# Designing an antibody Fv against the RGS domain of mouse RGS14

A phenylalanine projects from a helix at this site on mouse regulator of G-protein signaling 14, with a leucine nearby and charged and polar side chains around it. The binder is an antibody Fv. All structures and binding effects here are computed rather than measured, so they could be mistaken.

Target: SFERLLQDPRGLAYFTEFLKKEFSAENVTFWKACERFQQIPASDTKQLAQEAHNIYHEFLSSQALSPVNIDRQAWLSEEVLAQPRPDMFRAQQLQIFNLMKFDSYARFVKSPLYQECL

Starting design: VH: QVQLQQSGPRLVRPSQTLSLTCAISGDSVSSSSSMWSWIRQSPSRGLEWLGRTFYLPIWFDDYAVSVKSRITVNPDTSRNQFTLQLNSVTPEDTALYYCARARQGDDGAYFYFDYWGQGTLVTVSS VL: QSALTQPASVSGSPGQSITISCTGTSSDIGGYDDVSWYQQHPDKAPKVLLYEVSKRPSGVSSRFSGSKSGNTASLTISGLQAEDQADYHCSSYDGKEFFVFGGGTKLTVL

Predicted starting complex, target first:
Amino acid sequence: SFERLLQDPRGLAYFTEFLKKEFSAENVTFWKACERFQQIPASDTKQLAQEAHNIYHEFLSSQALSPVNIDRQAWLSEEVLAQPRPDMFRAQQLQIFNLMKFDSYARFVKSPLYQECL
Amino acid sequence: QVQLQQSGPRLVRPSQTLSLTCAISGDSVSSSSSMWSWIRQSPSRGLEWLGRTFYLPIWFDDYAVSVKSRITVNPDTSRNQFTLQLNSVTPEDTALYYCARARQGDDGAYFYFDYWGQGTLVTVSS
Amino acid sequence: QSALTQPASVSGSPGQSITISCTGTSSDIGGYDDVSWYQQHPDKAPKVLLYEVSKRPSGVSSRFSGSKSGNTASLTISGLQAEDQADYHCSSYDGKEFFVFGGGTKLTVL
Repeated sequence: SFERLLQDPRGLAYFTEFLKKEFSAENVTFWKACERFQQIPASDTKQLAQEAHNIYHEFLSSQALSPVNIDRQAWLSEEVLAQPRPDMFRAQQLQIFNLMKFDSYARFVKSPLYQECL
Repeated sequence: QVQLQQSGPRLVRPSQTLSLTCAISGDSVSSSSSMWSWIRQSPSRGLEWLGRTFYLPIWFDDYAVSVKSRITVNPDTSRNQFTLQLNSVTPEDTALYYCARARQGDDGAYFYFDYWGQGTLVTVSS
Repeated sequence: QSALTQPASVSGSPGQSITISCTGTSSDIGGYDDVSWYQQHPDKAPKVLLYEVSKRPSGVSSRFSGSKSGNTASLTISGLQAEDQADYHCSSYDGKEFFVFGGGTKLTVL
């Protein structure tokens, strides 16, 4: 399953290579960054602020370096960076997870890279 | 049976915005098995895919690199339609514009354009 | 410029078989089993003939068949009929551009 693929380091590596071929590796990179972010303790306000800033400006701002395809309704304003929480990106992460699951993963399981991974 | 009916102006001046509408009957614009695209055709470039919108279970869009900075494709669930907006047009945007539905094939991995609108010839001219 | 290369024109006589080629790269035809073919009569919208290289939608004649080898896909029309005179377009998924088309092939039935 896709959920199992993302939990398996070998599977994740193959899927990441597939997304690079589709010029959409930002999706899985964003997903992984959000996984690591939610592990930051809520009491570690300095690390939360730094990592929230990094994720926002890499993937989510209007001038993002590696923008992900996010529905406008789930778009975050820069003001959320002032009071970051470990779960602040959960909605955006779920949107990108669903996009990958129903689009990229469907092609991946038909690909030669998937056969090499098995 | 699915039908796609296009409407919109046929003459647009350079630098203005081209806007077209595609009304859907026989399917829902929010169907999770369908993707809604705009495709144009010109003698010099042939068929050219421009972009799509689709529901899964939020709205996503994808745009061709050549027009990404100028294009928006919007769904309208209340009217069961979707629109094309192409900003800052030039005479090179003169083309026959089609809306089309993309459906998943048997294996669910790939899509093909099974229903097309009637086409709208849009001329961009002073 | 079209991402996929098709001959500009082909011709055949009624009853014969003809083949139209569609050549891309490893990023499209070579990388995905997602070639589609569309028939377009004058002043009409395209109509899908084949998808996923060789599959026919319901209602499309078995005279239309498809295949691919490497970066080249082929549409074969057997038992050529006057009504087959039309433009034919191929398409493929492309990892960067999503969907790409060939320049089209005009089929003349002599």

H: and L: mark the binder's heavy and light chains, and target residues have no prefix. Numbering runs sequentially along each chain.

In the starting model, CDR-H2 sets H:L56 against F102, and H:F54 and H:F60 against L99. CDR-H3 covers A106, R107 and K110, while the light chain meets E22, F23 and R107. Each trial is compared with the best design so far, called the reference.

## Trial 1

Introduced together, L:Y93→T and L:K96→L are a large predicted setback for binding. In the reference's CDR-L3, L:Y93 lies against R107 and hydrogen-bonds to it, while L:K96 rests on F23. The variant cannot be placed reliably, so its contacts are unknown. Threonine may be too short to cover the arginine, though losing the lysine could also matter. Neither substitution is kept.

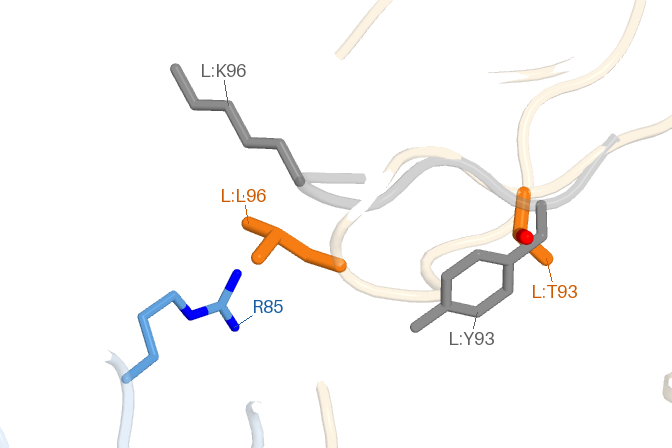
L:K96→L and L:Y93→T near target R85, with the old binder overlaid on the new pose, old side chains gray, new ones orange and target residues blue. These views use one predicted model apiece and draw its polar contacts as dashes; the text counts only contacts that most of the models share.

## Trial 2

The variant with H:I58→S and L:Y93→F is predicted to bind more tightly than the reference. In CDR-H2, the serine retains isoleucine's contacts with D71 and Q95, and neighboring H:W59 gains a backbone hydrogen bond to D71. A small polar residue may let the loop settle closer to this polar patch. L:F93 gives up the hydrogen bond to R107 but still lies against it, suggesting that the hydroxyl is dispensable. Either substitution could account for the gain, and both enter the reference.

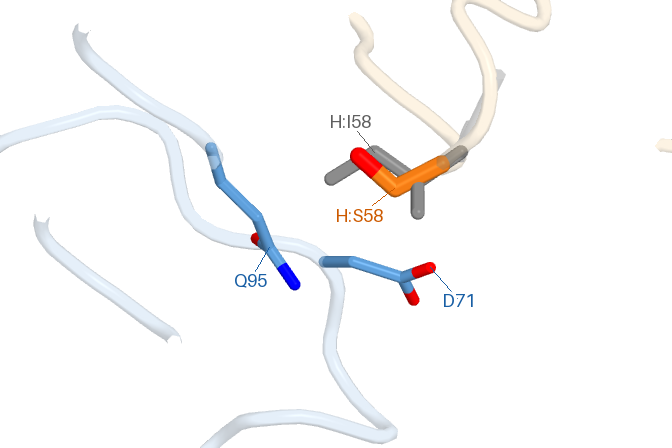
H:I58→S with target D71 and Q95.

## Trial 3

H:S32→T, H:F60→Y and H:A109→G are expected to leave binding about unchanged. Position H:32 in CDR-H1 makes no stable contact either way. H:Y60 preserves the packing against N69, Q95 and L99 and adds a hydrogen bond to the Q95 backbone, while H:S58 also bonds to Q95.

Glycine at H:109 gives up most of alanine's contact with A106 and K110. H:G108 gains a backbone hydrogen bond to K110, but H:D107 loses its packing and salt bridge there. The gains and losses may cancel, and the reference stays.

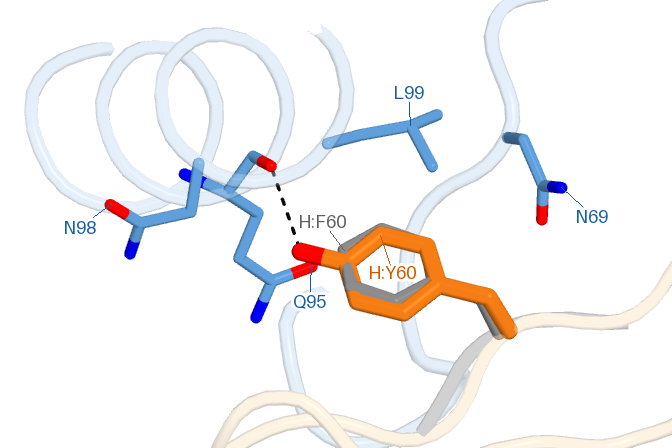
H:F60→Y with target N69, Q95, N98 and L99.

## Trial 4

With H:S58→H, H:F60→L and H:A109→V, modelled binding appears greatly diminished. The original residues touch D71 and Q95, the patch around L99, and A106 and K110, respectively. No dependable pose shows what their replacements do. Histidine or valine might crowd a tight space, or leucine might cover less than the ring does. All three are dropped.

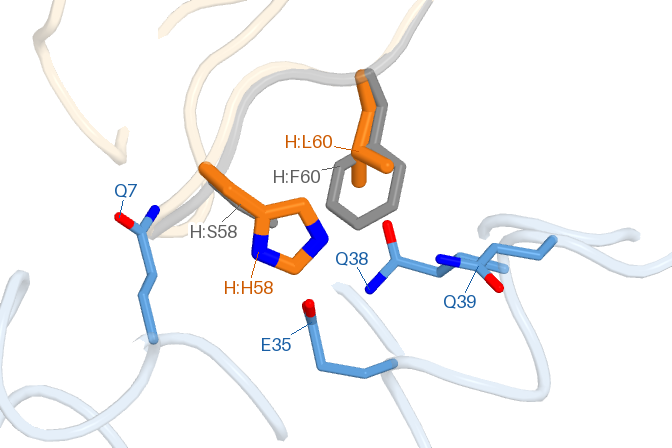
H:S58→H and H:F60→L near target Q7, E35, Q38 and Q39, with the old binder overlaid on the new pose.

## Trial 5

H:W59→N and L:Y32→K are a major setback for predicted binding. In the reference, H:W59 makes a backbone bond to D71, and L:Y32 in CDR-L1 hydrogen-bonds to E22 while leaning on R107. The new arrangement is uncertain. Lysine could suit E22, but it removes a ring and would put positive charge beside R107. Losing tryptophan might also reshape CDR-H2. The reference stands.

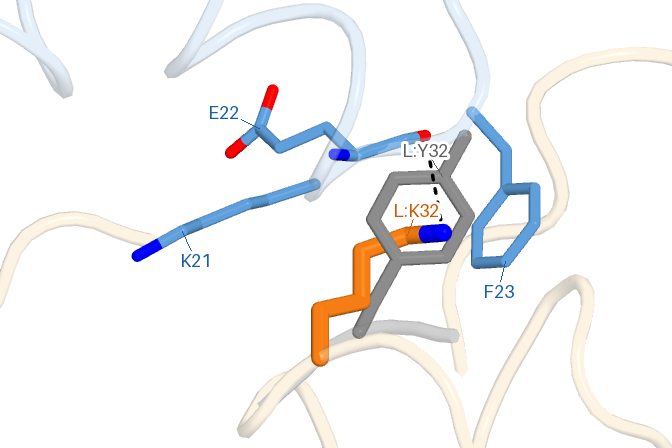
L:Y32→K near target K21, E22 and F23, with the old binder overlaid on the new pose.

## Trial 6

The variant carrying H:S58→I, H:A109→R and L:G95→Y is computed to bind far less tightly, and is discarded. Its position on the target is unresolved. The starting design accommodates isoleucine beside D71 and Q95, so suspicion falls more on the other two substitutions. Arginine brings bulk and like charge to alanine's place beside K110, and tyrosine replaces a CDR-L3 glycine that only grazes E22.

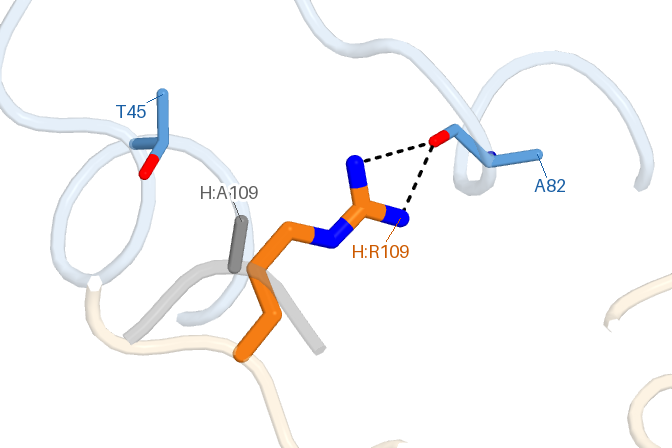
H:A109→R near target T45 and A82, with the old binder overlaid on the new pose.

## Trial 7

H:L56→W, H:A109→E and L:F93→K are expected to weaken the complex severely. They alter the residues touching F102, A106 and K110, and R107 all at once, and no trustworthy pose emerges. Tryptophan may be too large, glutamate may fit poorly despite the nearby K110, and lysine may repel R107. None is retained.

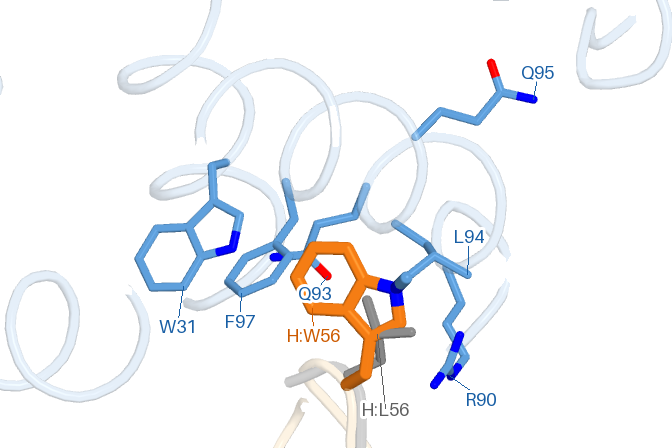
H:L56→W near target W31, R90, L94 and F97, with the old binder overlaid on the new pose.

## Trial 8

In the presence of H:F60→T, H:A109→I and L:Y32→E, predicted binding falls sharply. Two rings disappear, one from N69, Q95 and L99 and the other from between E22 and R107, while the side chain facing A106 grows. The new contacts cannot be read reliably, but offering R107 an opposite charge evidently does not rescue this combination. The reference is unchanged.

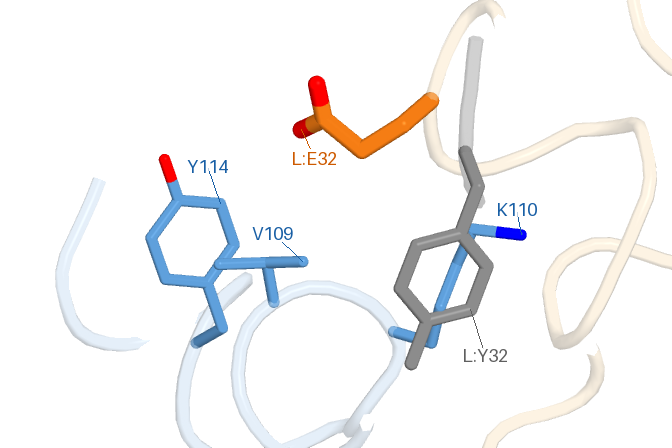
L:Y32→E near target V109, K110 and Y114, with the old binder overlaid on the new pose.

## Trial 9

H:W59→Y and H:F60→Q are a large computed setback, and neither is kept. The model is too uncertain to say whether the backbone bond from H:59 to D71 survives. Glutamine could pair with N69 or Q95, but offers L99 little nonpolar surface. Leucine, threonine and glutamine at H:60 all occur in much poorer variants, whereas tyrosine is tolerated. That suggests a need for a ring, although each comes with other substitutions.

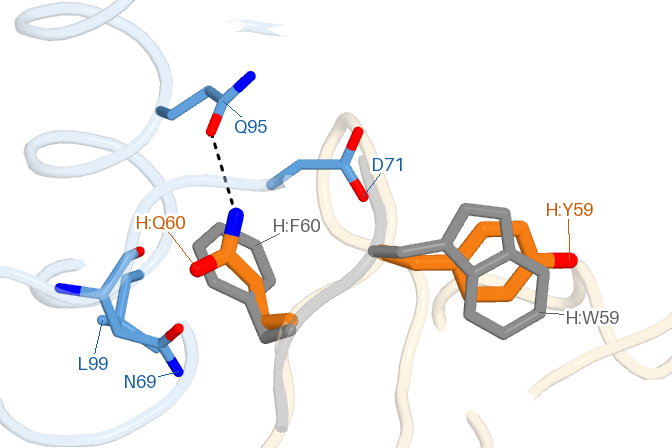
H:F60→Q and H:W59→Y with target N69, D71, Q95 and L99.

## Trial 10

The variant with H:A109→G, L:G95→A and L:F98→R is predicted to bind more tightly. In CDR-L3, alanine's methyl group turns a glancing touch on E22 into packing. L:R98 hydrogen-bonds to the E22 backbone, whereas phenylalanine has no lasting contact. H:F54 and H:F111 also gain contacts with F102.

H:G109 repeats the trade of trial 3: its own packing fades, H:D107 loses K110, and H:G108 bonds to that lysine. Since that trial is neutral, the light-chain pair seems the likelier source of the gain, though it is not tested alone. All three enter the reference.

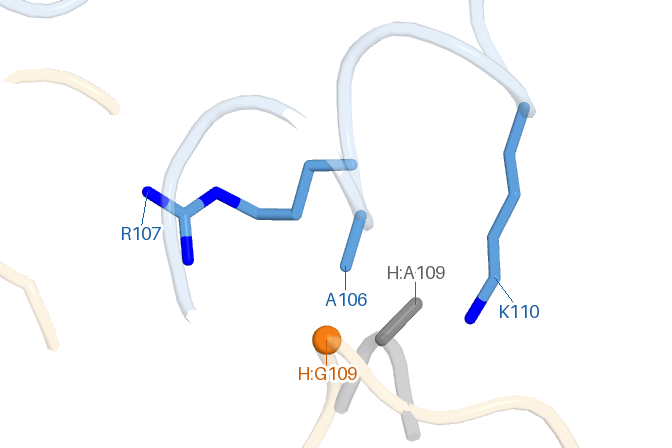
H:A109→G with target A106, R107 and K110.

## Trial 11

H:F54→V and H:G109→W are expected to weaken the complex. Valine loses the ring's contacts with L99 and F102, and elsewhere in CDR-H2, H:S58 leaves D71 and H:F60 leaves N69. Tryptophan packs against F102 and A106 as glycine cannot, L:R98 gains a salt bridge to D103, and the backbone bond to K110 shifts from H:G108 to H:D107. These additions apparently fail to offset a loosened CDR-H2, and the reference stays.

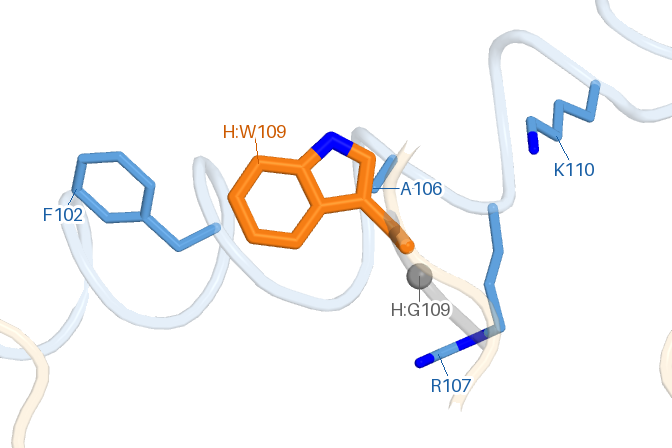
H:G109→W with target F102, A106, R107 and K110.

## Trial 12

With H:L56→M and L:A95→T, modelled binding appears much diminished. The reference has leucine against F102 and alanine against E22, while the variant has no credible placement. The contacts do not explain so large an effect from such modest changes, though either spot may be sensitive to shape. Both substitutions are dropped.

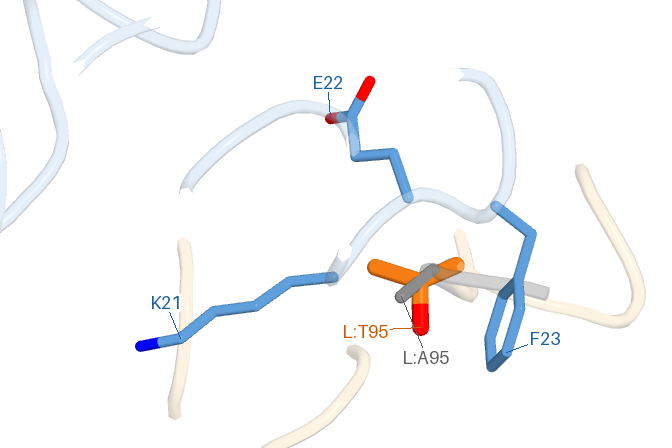
L:A95→T with target K21, E22 and F23.

## Trial 13

H:S32→T, H:G109→A and L:K96→R are a slight predicted improvement. The restored alanine sits against A106, R107 and K110, which glycine only brushes. H:D107 regains contact with K110 and H:M35 meets F102, although K110 loses its bond to H:G108 and its contact with H:Y110. H:T32 skims F102 as serine does, and L:R96 takes over lysine's place on F23. A methyl group plausibly fills the space against the helix, but its effect is not isolated. All three carry forward.

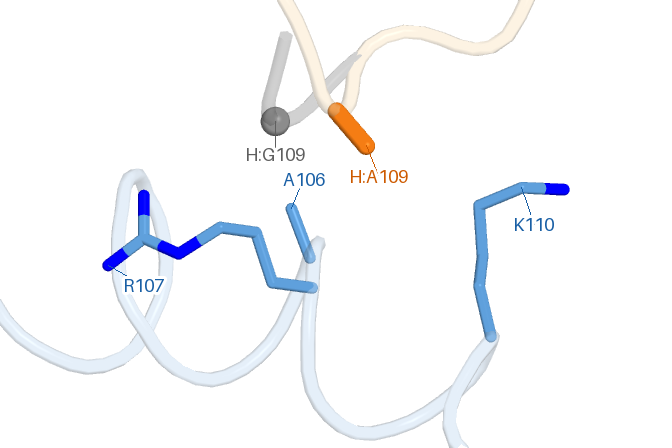
H:G109→A with target A106, R107 and K110.

## Trial 14

The variant with H:M35→R and L:R96→F is computed to bind about as tightly as the reference. In CDR-H1, arginine exchanges methionine's packing against F102 for a hydrogen bond to its backbone and a salt bridge with D103. H:F111 also loses F102, so the polar gains may merely repay lost nonpolar contact. L:F96 rests on F23 as arginine does. Neither is adopted.

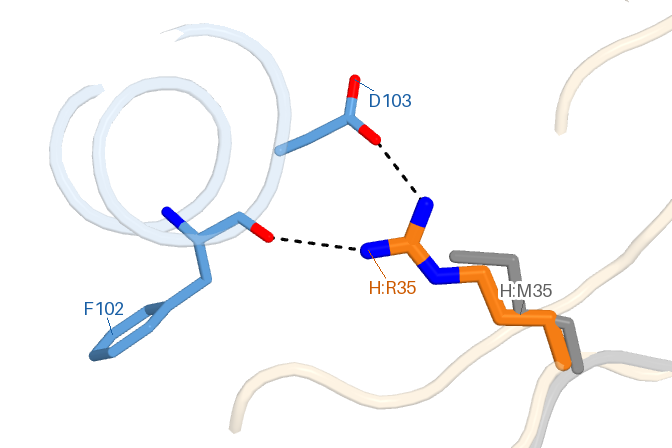
H:M35→R with target F102 and D103.

## Trial 15

H:S58→T, H:Y110→W and L:F93→Q are expected to weaken the complex greatly. In the reference, H:Y110 and L:F93 both lie against R107, whose flat charged group suits aromatic partners. Enlarging one ring and removing the other may spoil that fit, and threonine adds bulk beside D71 and Q95. Without a reliable pose this remains conjecture. The reference holds.

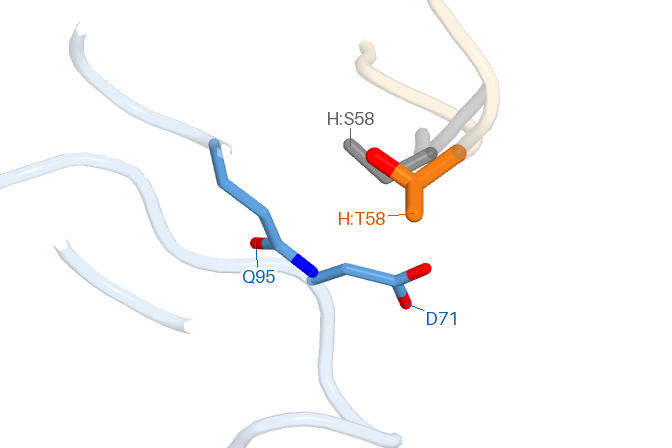
H:S58→T with target D71 and Q95.

## Trial 16

With H:R52→M, H:F54→M and L:F93→D, predicted binding drops steeply. The substitutions remove the CDR-H2 charge that pairs with D103, the ring spanning L99 and F102, and a ring against R107. The variant's placement is doubtful, and any of these losses could contribute. None is kept.

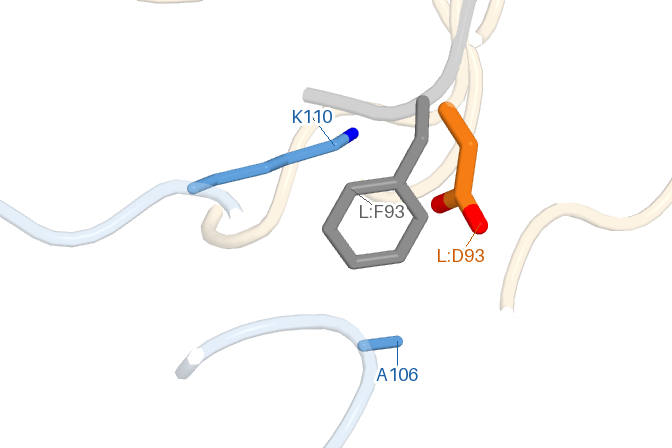
L:F93→D near target A106 and K110, with the old binder overlaid on the new pose.

## The resulting design

The best design comes from trial 13: VH: QVQLQQSGPRLVRPSQTLSLTCAISGDSVSSTSSMWSWIRQSPSRGLEWLGRTFYLPSWFDDYAVSVKSRITVNPDTSRNQFTLQLNSVTPEDTALYYCARARQGDDGAYFYFDYWGQGTLVTVSS VL: QSALTQPASVSGSPGQSITISCTGTSSDIGGYDDVSWYQQHPDKAPKVLLYEVSKRPSGVSSRFSGSKSGNTASLTISGLQAEDQADYHCSSFDARERFVFGGGTKLTVL

It differs from the start by H:S32→T, H:I58→S, L:Y93→F, L:G95→A, L:K96→R and L:F98→R. Its predicted binding is far better than the starting design's, and its interface is modelled with confidence.

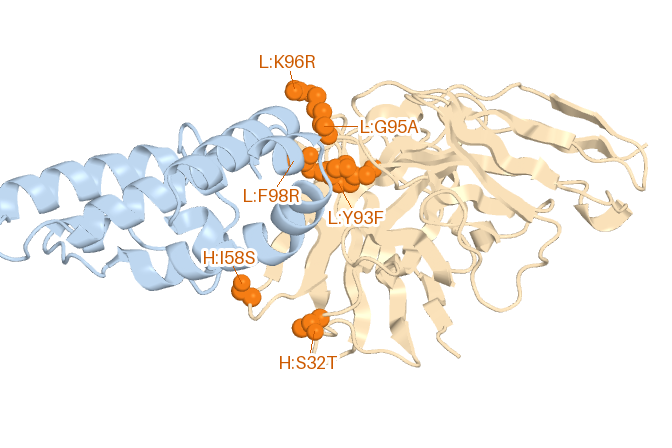
The whole final complex, with the target pale blue, the binder pale orange and side chains that differ from the start as orange spheres.

## What this target wants

Every trial combines substitutions, so preferences at single positions are inferences. The predictions favor nonpolar cover for L99 and F102, supplied by rings at H:54, H:60 and H:111, leucine at H:56 and methionine at H:35. They also favor aromatics around R107, at L:32, L:93 and H:110.

Around this core, the preferred design pairs H:R52 with D103, H:D107 with K110, and L:R98 with the E22 backbone, while CDR-H2 backbone bonds hold N69 and D71. Small residues suit the close approaches: serine at H:58, alanine at L:95, and alanine or glycine at H:109. Position L:96 looks more permissive, with lysine, arginine and phenylalanine all reaching F23.

The predictions argue against removing the central rings, putting charges in place of those around R107, or going beyond alanine's size at H:109 or L:95. Extra hydrogen bonds and salt bridges bring no assured gain when existing packing is lost along the way.